The target is a YybH family protein from an unclassified Sphingobium.

Target sequence: MSANMPAEPATKAQVAVAHQIDRYIASINSGDVEAAKMLWNDSDDITFINTSGIHKGWPAINRTVHSFFRDKFITRDLRLVASPAIQVFGNTVIVEFMWDFDGVMTNGKELHTRGGRESQVYVRTSRRDWRLVHAHYSLQPPLVTPQS

Starting minibinder sequence: SDDDLDIDIYSAWYLLQFLMFFIILNDDGDDDDEEVRAAKRLARRLFRKLRRRGVDQVEQFEDILFGDR

The two are predicted to dock like this:
């Protein structure tokens, strides 16, 4: 499918993927797992690398990312630190952004994460549809002065 | 050194993030299985090491896992 489509003009691809990034953030914040599922490509080969490892396929990604944020937090506030960097390679787009997160967990404790670092890869699956195929985030370690 | 752990500070930070995720995902209150209890023991050791090295940011994570509820 995507191999036979003409390449999307770069400006249109950037706008379309920027919209998908906003939908991704909204899906985390709302805990709407069905909205999140619709962002991902319908494939067993999708992957998410988070702090717990490499998760392949929707069931694993859902358990360790989308349902995790839905089920372990009462409130969720994921925010971009700055505009994403978006690089277009025909029908594939690579995205990089940094994020901050604030949430109240189900046990009443607050989590305040700064320096989330994330990359995402989108592919065009139809004329107007861009789907997430890979994501990776890590947390930037706090600054420490080397002592050894 | 710190207890029995001979691990650099950045490796300890990333291992702690792994353990926190594992504990939070699998902790269902009072009925922890042995894997969760072992993860909690290791996390306590990593918190001590990181705090001794001045990584105070881990205090919020320690409170999340082990603070009073």
């Amino acid at each position: 499918m995507s191999a036979n489509m003409p390449a999307e003009p770069a400006t249109k691809a950037q706008v379309a993927v920027a919209h998908q990034i906003d939908r991704y953030i909204a899906s985390i914040n709302s805990g709407d797992v069905e909205a999140a599922k619709m962002l991902w490509n319908d494939s067993d080969d999708i992957t998410f690398i988070n702090t717990s490892g490499i998760h392949k396929g929707w069931p694993a990604i859902n358990r360790t990312v989308h349902s995790f944020f839905r089920d372990k937090f009462i409130t969720r506030d994921l925010r971009l630190v700055a505009s994403p960097a978006i690089q277009v390679f025909g029908n594939t787009v690579i995205v990089e952004f940094m994020w901050d997160f604030d949430g109240v967990m189900t046990n009443g404790k607050e989590l305040h994460t700064r320096g989330g670092r994330e990359s995402q890869v989108y592919v065009r699956t139809s004329r107007r549809d861009w789907r997430l195929v890979h994501a990776h985030y890590s947390l930037q370690p706090p600054l420490v002065t080397p002592q050894s | 050194s710190d207890d029995d752990l001979d691990i650099d500070i950045y490796s300890a930070w990333y291992l702690l993030q792994f353990l926190m995720f594992f504990i939070i995902l699998n902790d269902d209150g009072d009925d922890d299985d042995e894997e969760v209890r072992a993860a909690k023991r290791l996390a306590r050791r990593l918190f001590r090491k990181l705090r001794r090295r001045g990584v105070d940011q881990v205090e919020q994570f320690e409170d999340i896992l082990f603070g009073d509820r």

Every structure described here, and every gain, loss or lack of change in binding, is a computational estimate rather than a measurement.

The first design makes the swap F18M in the binder's first helix, where Phe18 rests against the target's Ser52. Predicted binding is essentially unchanged, and the starting sequence remains the baseline. Met18 only grazes target Thr51 and Ser52, suggesting that this small polar patch does not require an aromatic ring.

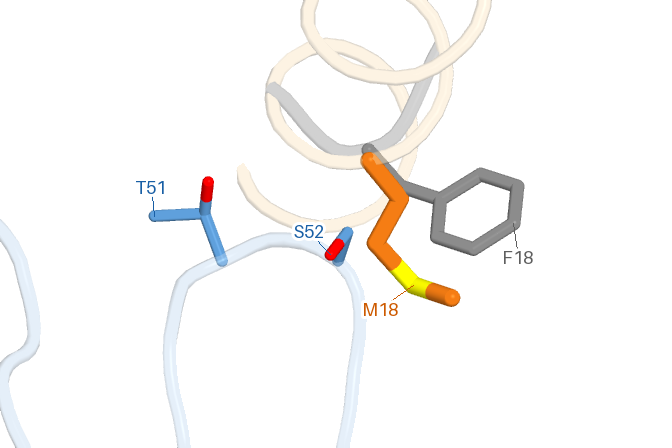
F18M beside target Thr51 and Ser52, with the old side chain gray, the new one orange and target residues blue. The close-ups each come from a single predicted structure, whose polar contacts are dashed; the description keeps to bonds found in a majority of the models.

Next comes L46A/V55W/I64V. Binder Leu46, in the second helix, has no lasting target contact; Val55, in a loop, touches target Pro142; and Ile64, in the third helix, meets target Met105 and Leu111. The combination is predicted to improve binding and becomes the baseline. Trp55 and Val64 keep the same partners, Ala46 makes no steady contact, and binder Trp13 gains contact with target Leu139. A broad indole may cover proline better than valine does, but no swap can be credited individually.

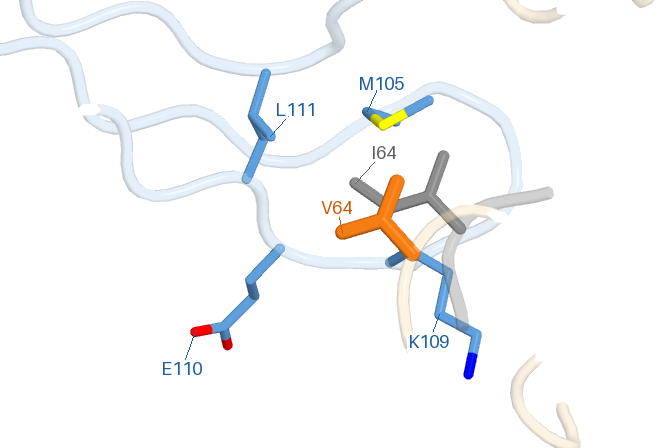
I64V with target Met105, Lys109, Glu110 and Leu111.

L25Y alters a first-helix leucine that lies against target Phe68 and hydrogen-bonds through its backbone to target Lys72. Binding is predicted to improve, so Tyr25 is carried forward. It preserves both interactions and also reaches target Arg63, probably because a long ring with a polar tip suits a surface that is part aromatic and part charged. Binder Gln17 also gains a hydrogen bond to the backbone of target Leu139, and binder Asp27 gains one to target Asn107.

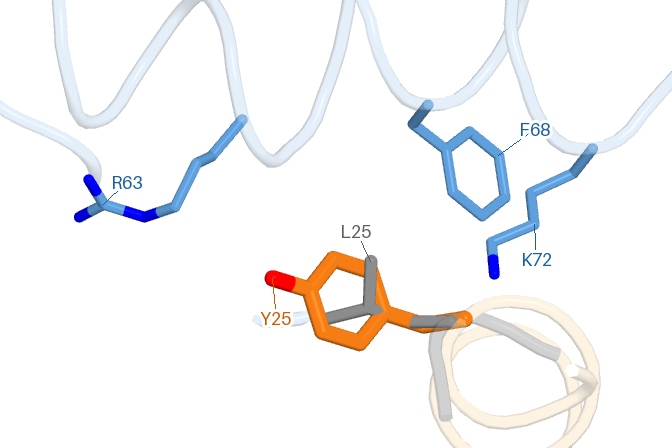
L25Y with target Arg63, Phe68 and Lys72.

In Q17Y, the residue replaced is that first-helix glutamine, which sits against target Thr51 and Leu139. The swap is predicted to impair binding severely and is dropped. No reliable binding arrangement emerges, so new contacts cannot be assigned. Tyrosine may be too bulky and rigid for a spot where a slender amide reaches the target backbone.

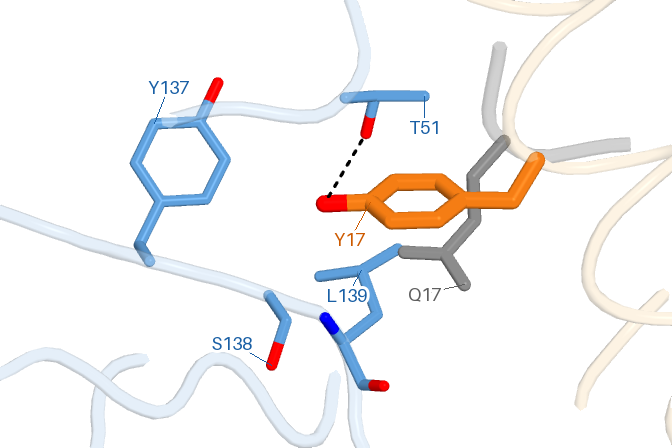
Q17Y with target Thr51, Tyr137, Ser138 and Leu139.

I24Y/Y25E/D27Y changes the end of the first helix and the adjoining loop. Binder Ile24 nestles among target Phe68, Lys72, Phe73 and Met105, while Tyr25 covers Arg63 and Phe68, and Asp27 contacts Lys72, Met105 and Asn107. A large predicted impairment leaves the baseline in place. The binder can no longer be positioned with confidence. Crowding at position 24 and lost interactions at 25 and 27 are plausible but inseparable causes.

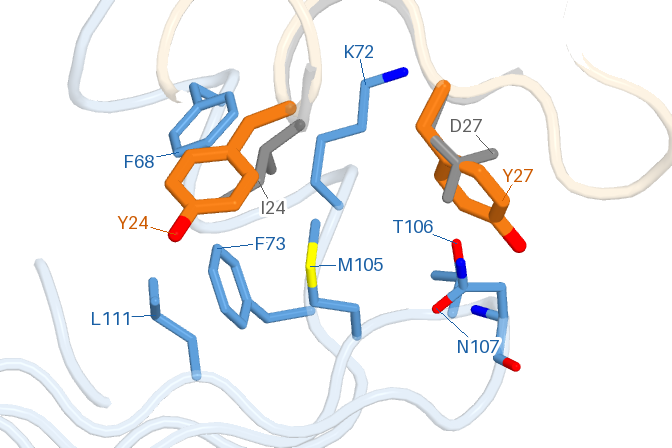
I24Y and D27Y with target Phe68, Lys72, Phe73, Met105, Asn107 and Leu111.

The swap F61S removes a third-helix ring that touches target Leu111 and Leu139. It is predicted to impair binding greatly and is not kept. Ser61 holds no steady contact, and binder Trp13 and Gln17 lose interactions with Leu139. A small polar side chain presumably leaves the leucines uncovered and the neighbouring helix less well seated.

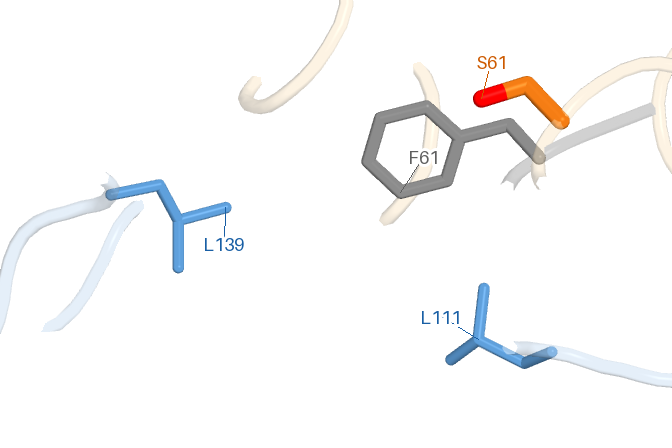
F61S with target Leu111 and Leu139.

Y10Q concerns binder Tyr10, which lies on target Pro141 early in the first helix. The predicted effect is neutral, and the baseline stands. Gln10 has no persistent target partner, so the ring's contact appears dispensable.

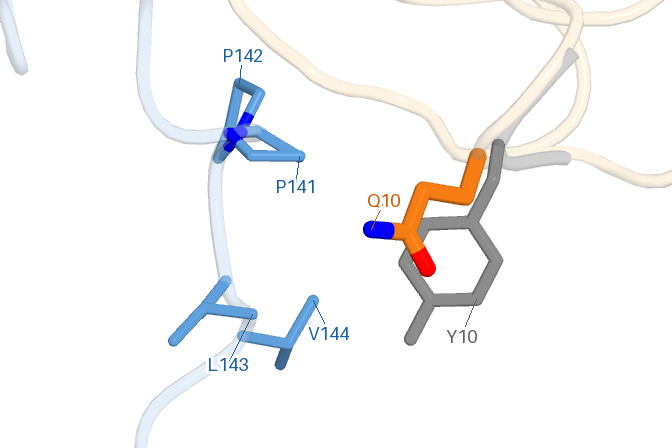
Y10Q with target Pro141, Pro142, Leu143 and Val144.

Y10F/W13Q/F21N alters three first-helix aromatics. Tyr10 touches target Pro141, Trp13 spans target Leu139 to Pro142 and hydrogen-bonds to the Leu139 backbone, and Phe21 meets target Ser52, Thr64 and Phe68. This design is predicted to impair binding sharply and is set aside. Its placement on the target is uncertain. Since position 10 tolerates glutamine, the likelier cause is the exchange of large rings for amides at 13, 21 or both.

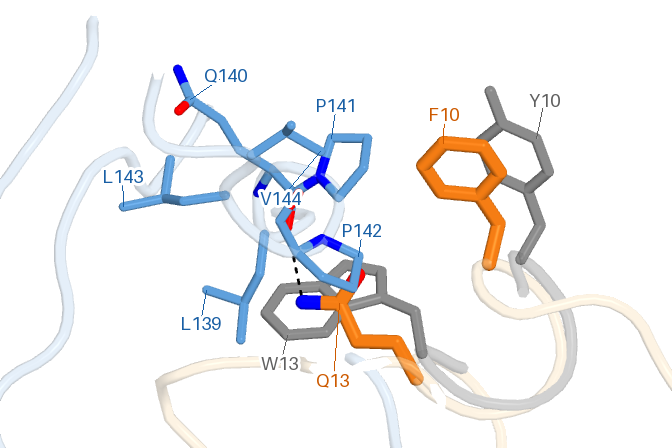
W13Q and Y10F with the target stretch from Leu139 to Val144.

Q17Y/F21L/R69E replaces binder Gln17, which contacts target Thr51 and Leu139; Phe21, which contacts Ser52, Thr64 and Phe68; and the terminal Arg69, which only brushes Asn107 and Lys109. Predicted binding is heavily impaired, and the baseline is retained. No dependable complex is modelled. Q17Y does this alone, so little can be learned about the other swaps.

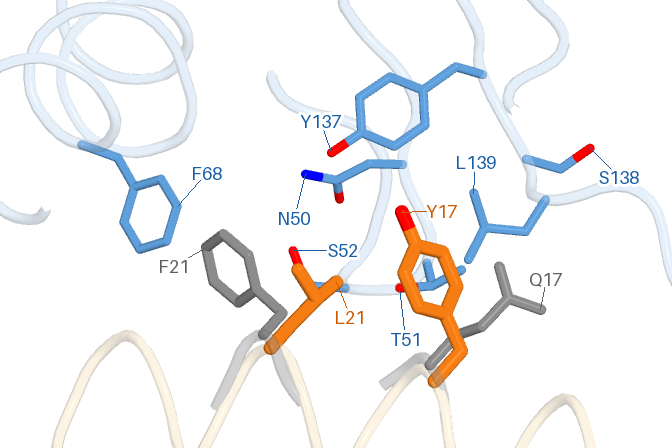
Q17Y and F21L with target Thr51, Ser52, Phe68, Tyr137 and Leu139.

Q60A shortens a third-helix glutamine that lies along target His112 and Thr113 and hydrogen-bonds to the backbone of target Arg114. With binding predicted to improve, this design becomes the baseline. Ala60 still touches His112, and the two now share a hydrogen bond between their backbones. The small side chain may let the helix settle closer to the target strand, outweighing the bonds to Arg114 that binder Gln60 and Gln57 give up.

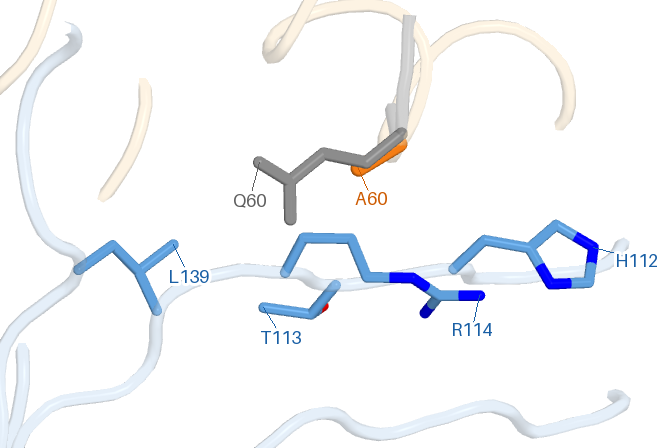
Q60A with target His112, Thr113, Arg114 and Leu139.

In Y10W/F18A/D27S, the outgoing residues are Tyr10, on target Pro141 and Val144; Phe18, on target Ser52; and Asp27, which touches target Met105 and hydrogen-bonds to Asn107 and Lys72. The swaps are predicted to impair binding and are not adopted. Trp10 keeps only Pro141, Ala18 scarcely reaches Thr51, and Ser27 retains just the backbone bond to Lys72. Several modest losses may add up, although their shares are unknown.

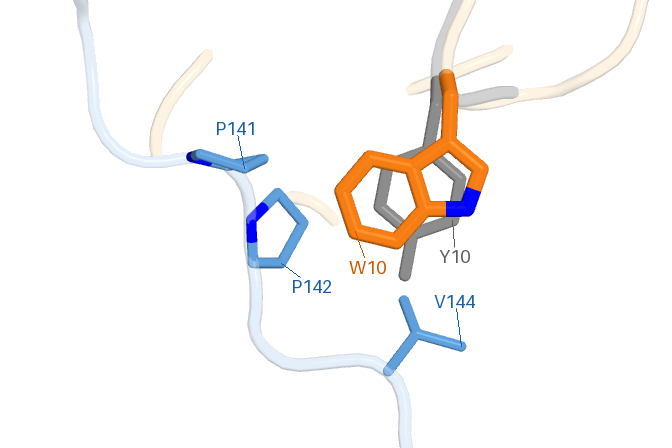
Y10W with target Pro141, Pro142 and Val144.

F21R/F61H/D63E acts on the first and third helices. Binder Phe21 faces target Ser52, Thr64 and Phe68, Phe61 faces Leu111, and Asp63 touches Lys109 while bonding to the Glu110 backbone. The prediction is a large impairment, so the baseline holds. Arg21 gains hydrogen bonds to target Tyr137 and the Thr64 backbone, but His61 barely reaches Leu111, and Glu63 brings its negative charge near Glu110. Weaker nonpolar packing and charge repulsion could both contribute.

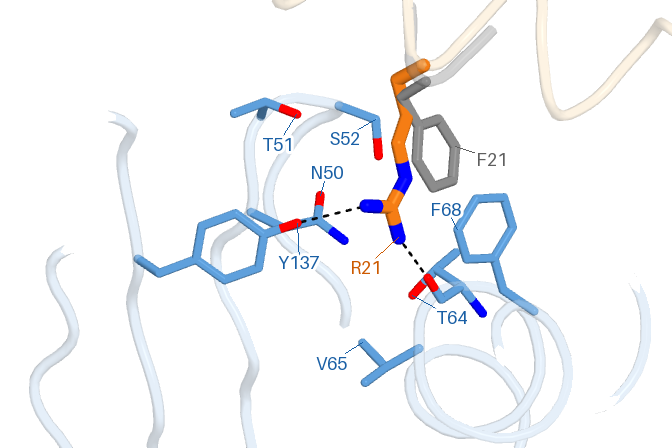
F21R with target Ser52, Thr64, Phe68 and Tyr137.

D30G changes a binder loop residue with no stable target contact. Binding is predicted to stay about level, and the swap is not carried forward. Gly30 likewise makes no steady contact, consistent with a position outside the interface.

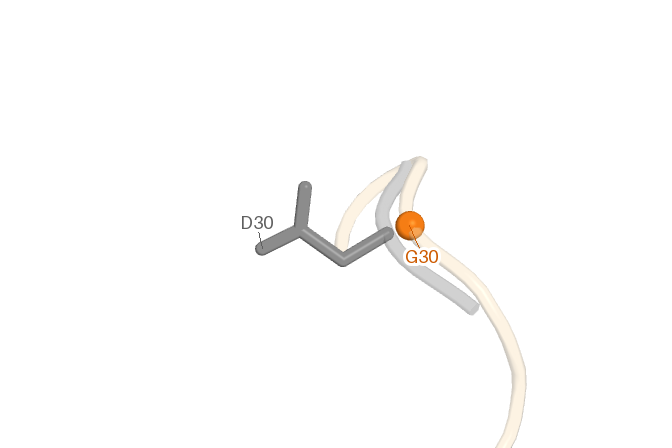
D30G, with no target residue near enough to be drawn.

With F61I, the binder phenylalanine resting on target Leu111 gives way to a branched aliphatic residue. This is predicted to impair binding markedly, and Phe61 stays. Ile61 still touches Leu111, so its own contacts do not explain the loss. However, binder Gln17 loses its bond to the Leu139 backbone, as it does in the designs carrying Ser61 and His61. The phenyl ring's size and shape may help hold the surrounding interface in register.

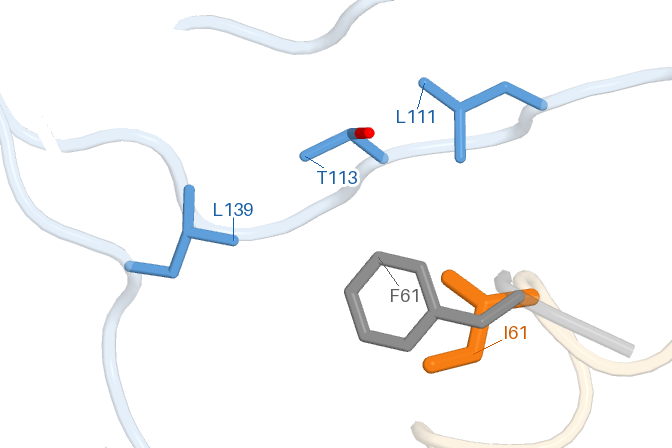
F61I with target Leu111, Thr113 and Leu139.

Q17V/F21K/W55I removes Gln17 from target Thr51 and Leu139, Phe21 from Ser52, Thr64 and Phe68, and Trp55 from Pro141 and Pro142. Predicted binding is drastically impaired, and the design is discarded. It yields no trustworthy bound arrangement. Valine cannot make the amide's hydrogen bond, lysine puts charge beside Phe68, and isoleucine offers the prolines less surface; any of these may matter.

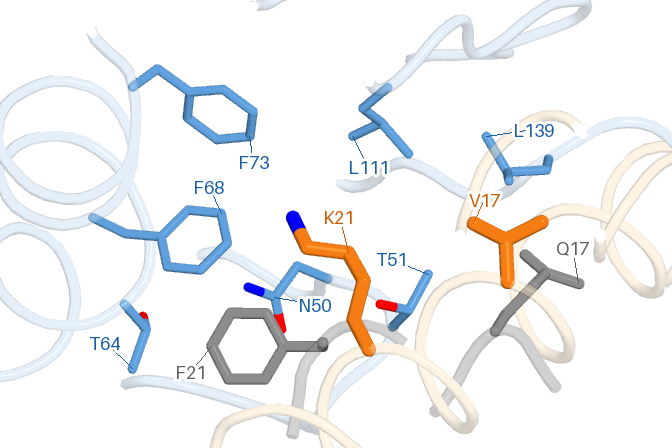
F21K and Q17V laid onto the baseline's pose, with target Thr51, Thr64, Phe68, Phe73 and Leu139.

F21Y adds a hydroxyl to the binder ring that meets target Ser52, Thr64 and Phe68. The swap is predicted to impair binding, so Phe21 is retained. Tyr21 keeps Ser52 and Phe68 but trades packing against Thr64 for a hydrogen bond to its backbone. That bond may not repay the cost of accommodating a polar tip in a snug site.

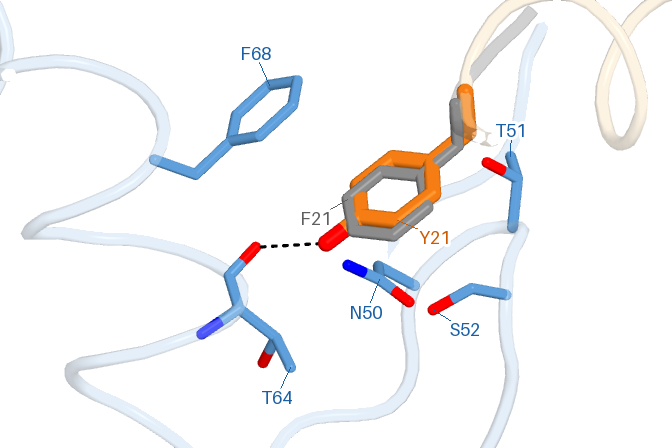
F21Y with target Asn50, Thr51, Ser52, Thr64 and Phe68.

The best design overall carries L25Y/L46A/V55W/Q60A/I64V. It has a confidently modelled interface and is predicted to bind far better than the starting minibinder.

Final sequence: SDDDLDIDIYSAWYLLQFLMFFIIYNDDGDDDDEEVRAAKRLARRAFRKLRRRGWDQVEAFEDVLFGDR

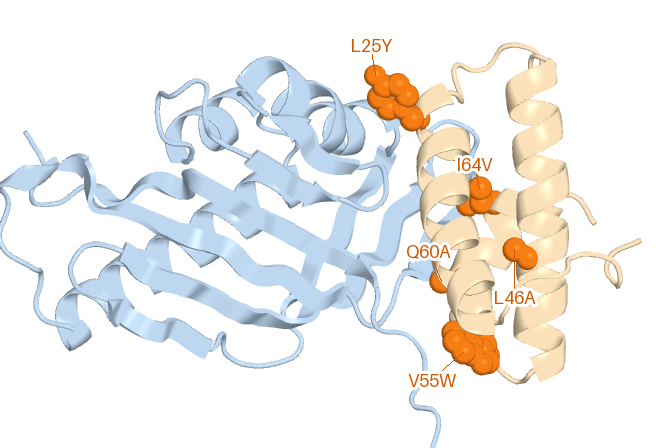
The final complex, with the target pale blue, the binder pale orange and side chains that differ from the start as orange spheres.

For this target, the predictions favor a binder that covers its nonpolar patches closely and hydrogen-bonds to its exposed backbone. Single swaps support phenylalanine at binder position 21 against target Phe68 and at 61 against Leu111, glutamine at 17 beside the Leu139 backbone, tyrosine at 25 across Arg63 and Phe68, and a small alanine at 60 against His112. Binder Trp13 and Trp55 on the target's prolines, Ile24 and Val64 near Met105, and Asp27 beside Asn107 also look worth keeping, though they are tested only in combinations. Positions 10, 18 and 30 each tolerate the single swap tried. The predictions argue against a bulky ring at 17, a smaller residue at 61 even when it is hydrophobic, and polar or charged groups at 21, where a new hydrogen bond is not expected to make up for disturbed packing.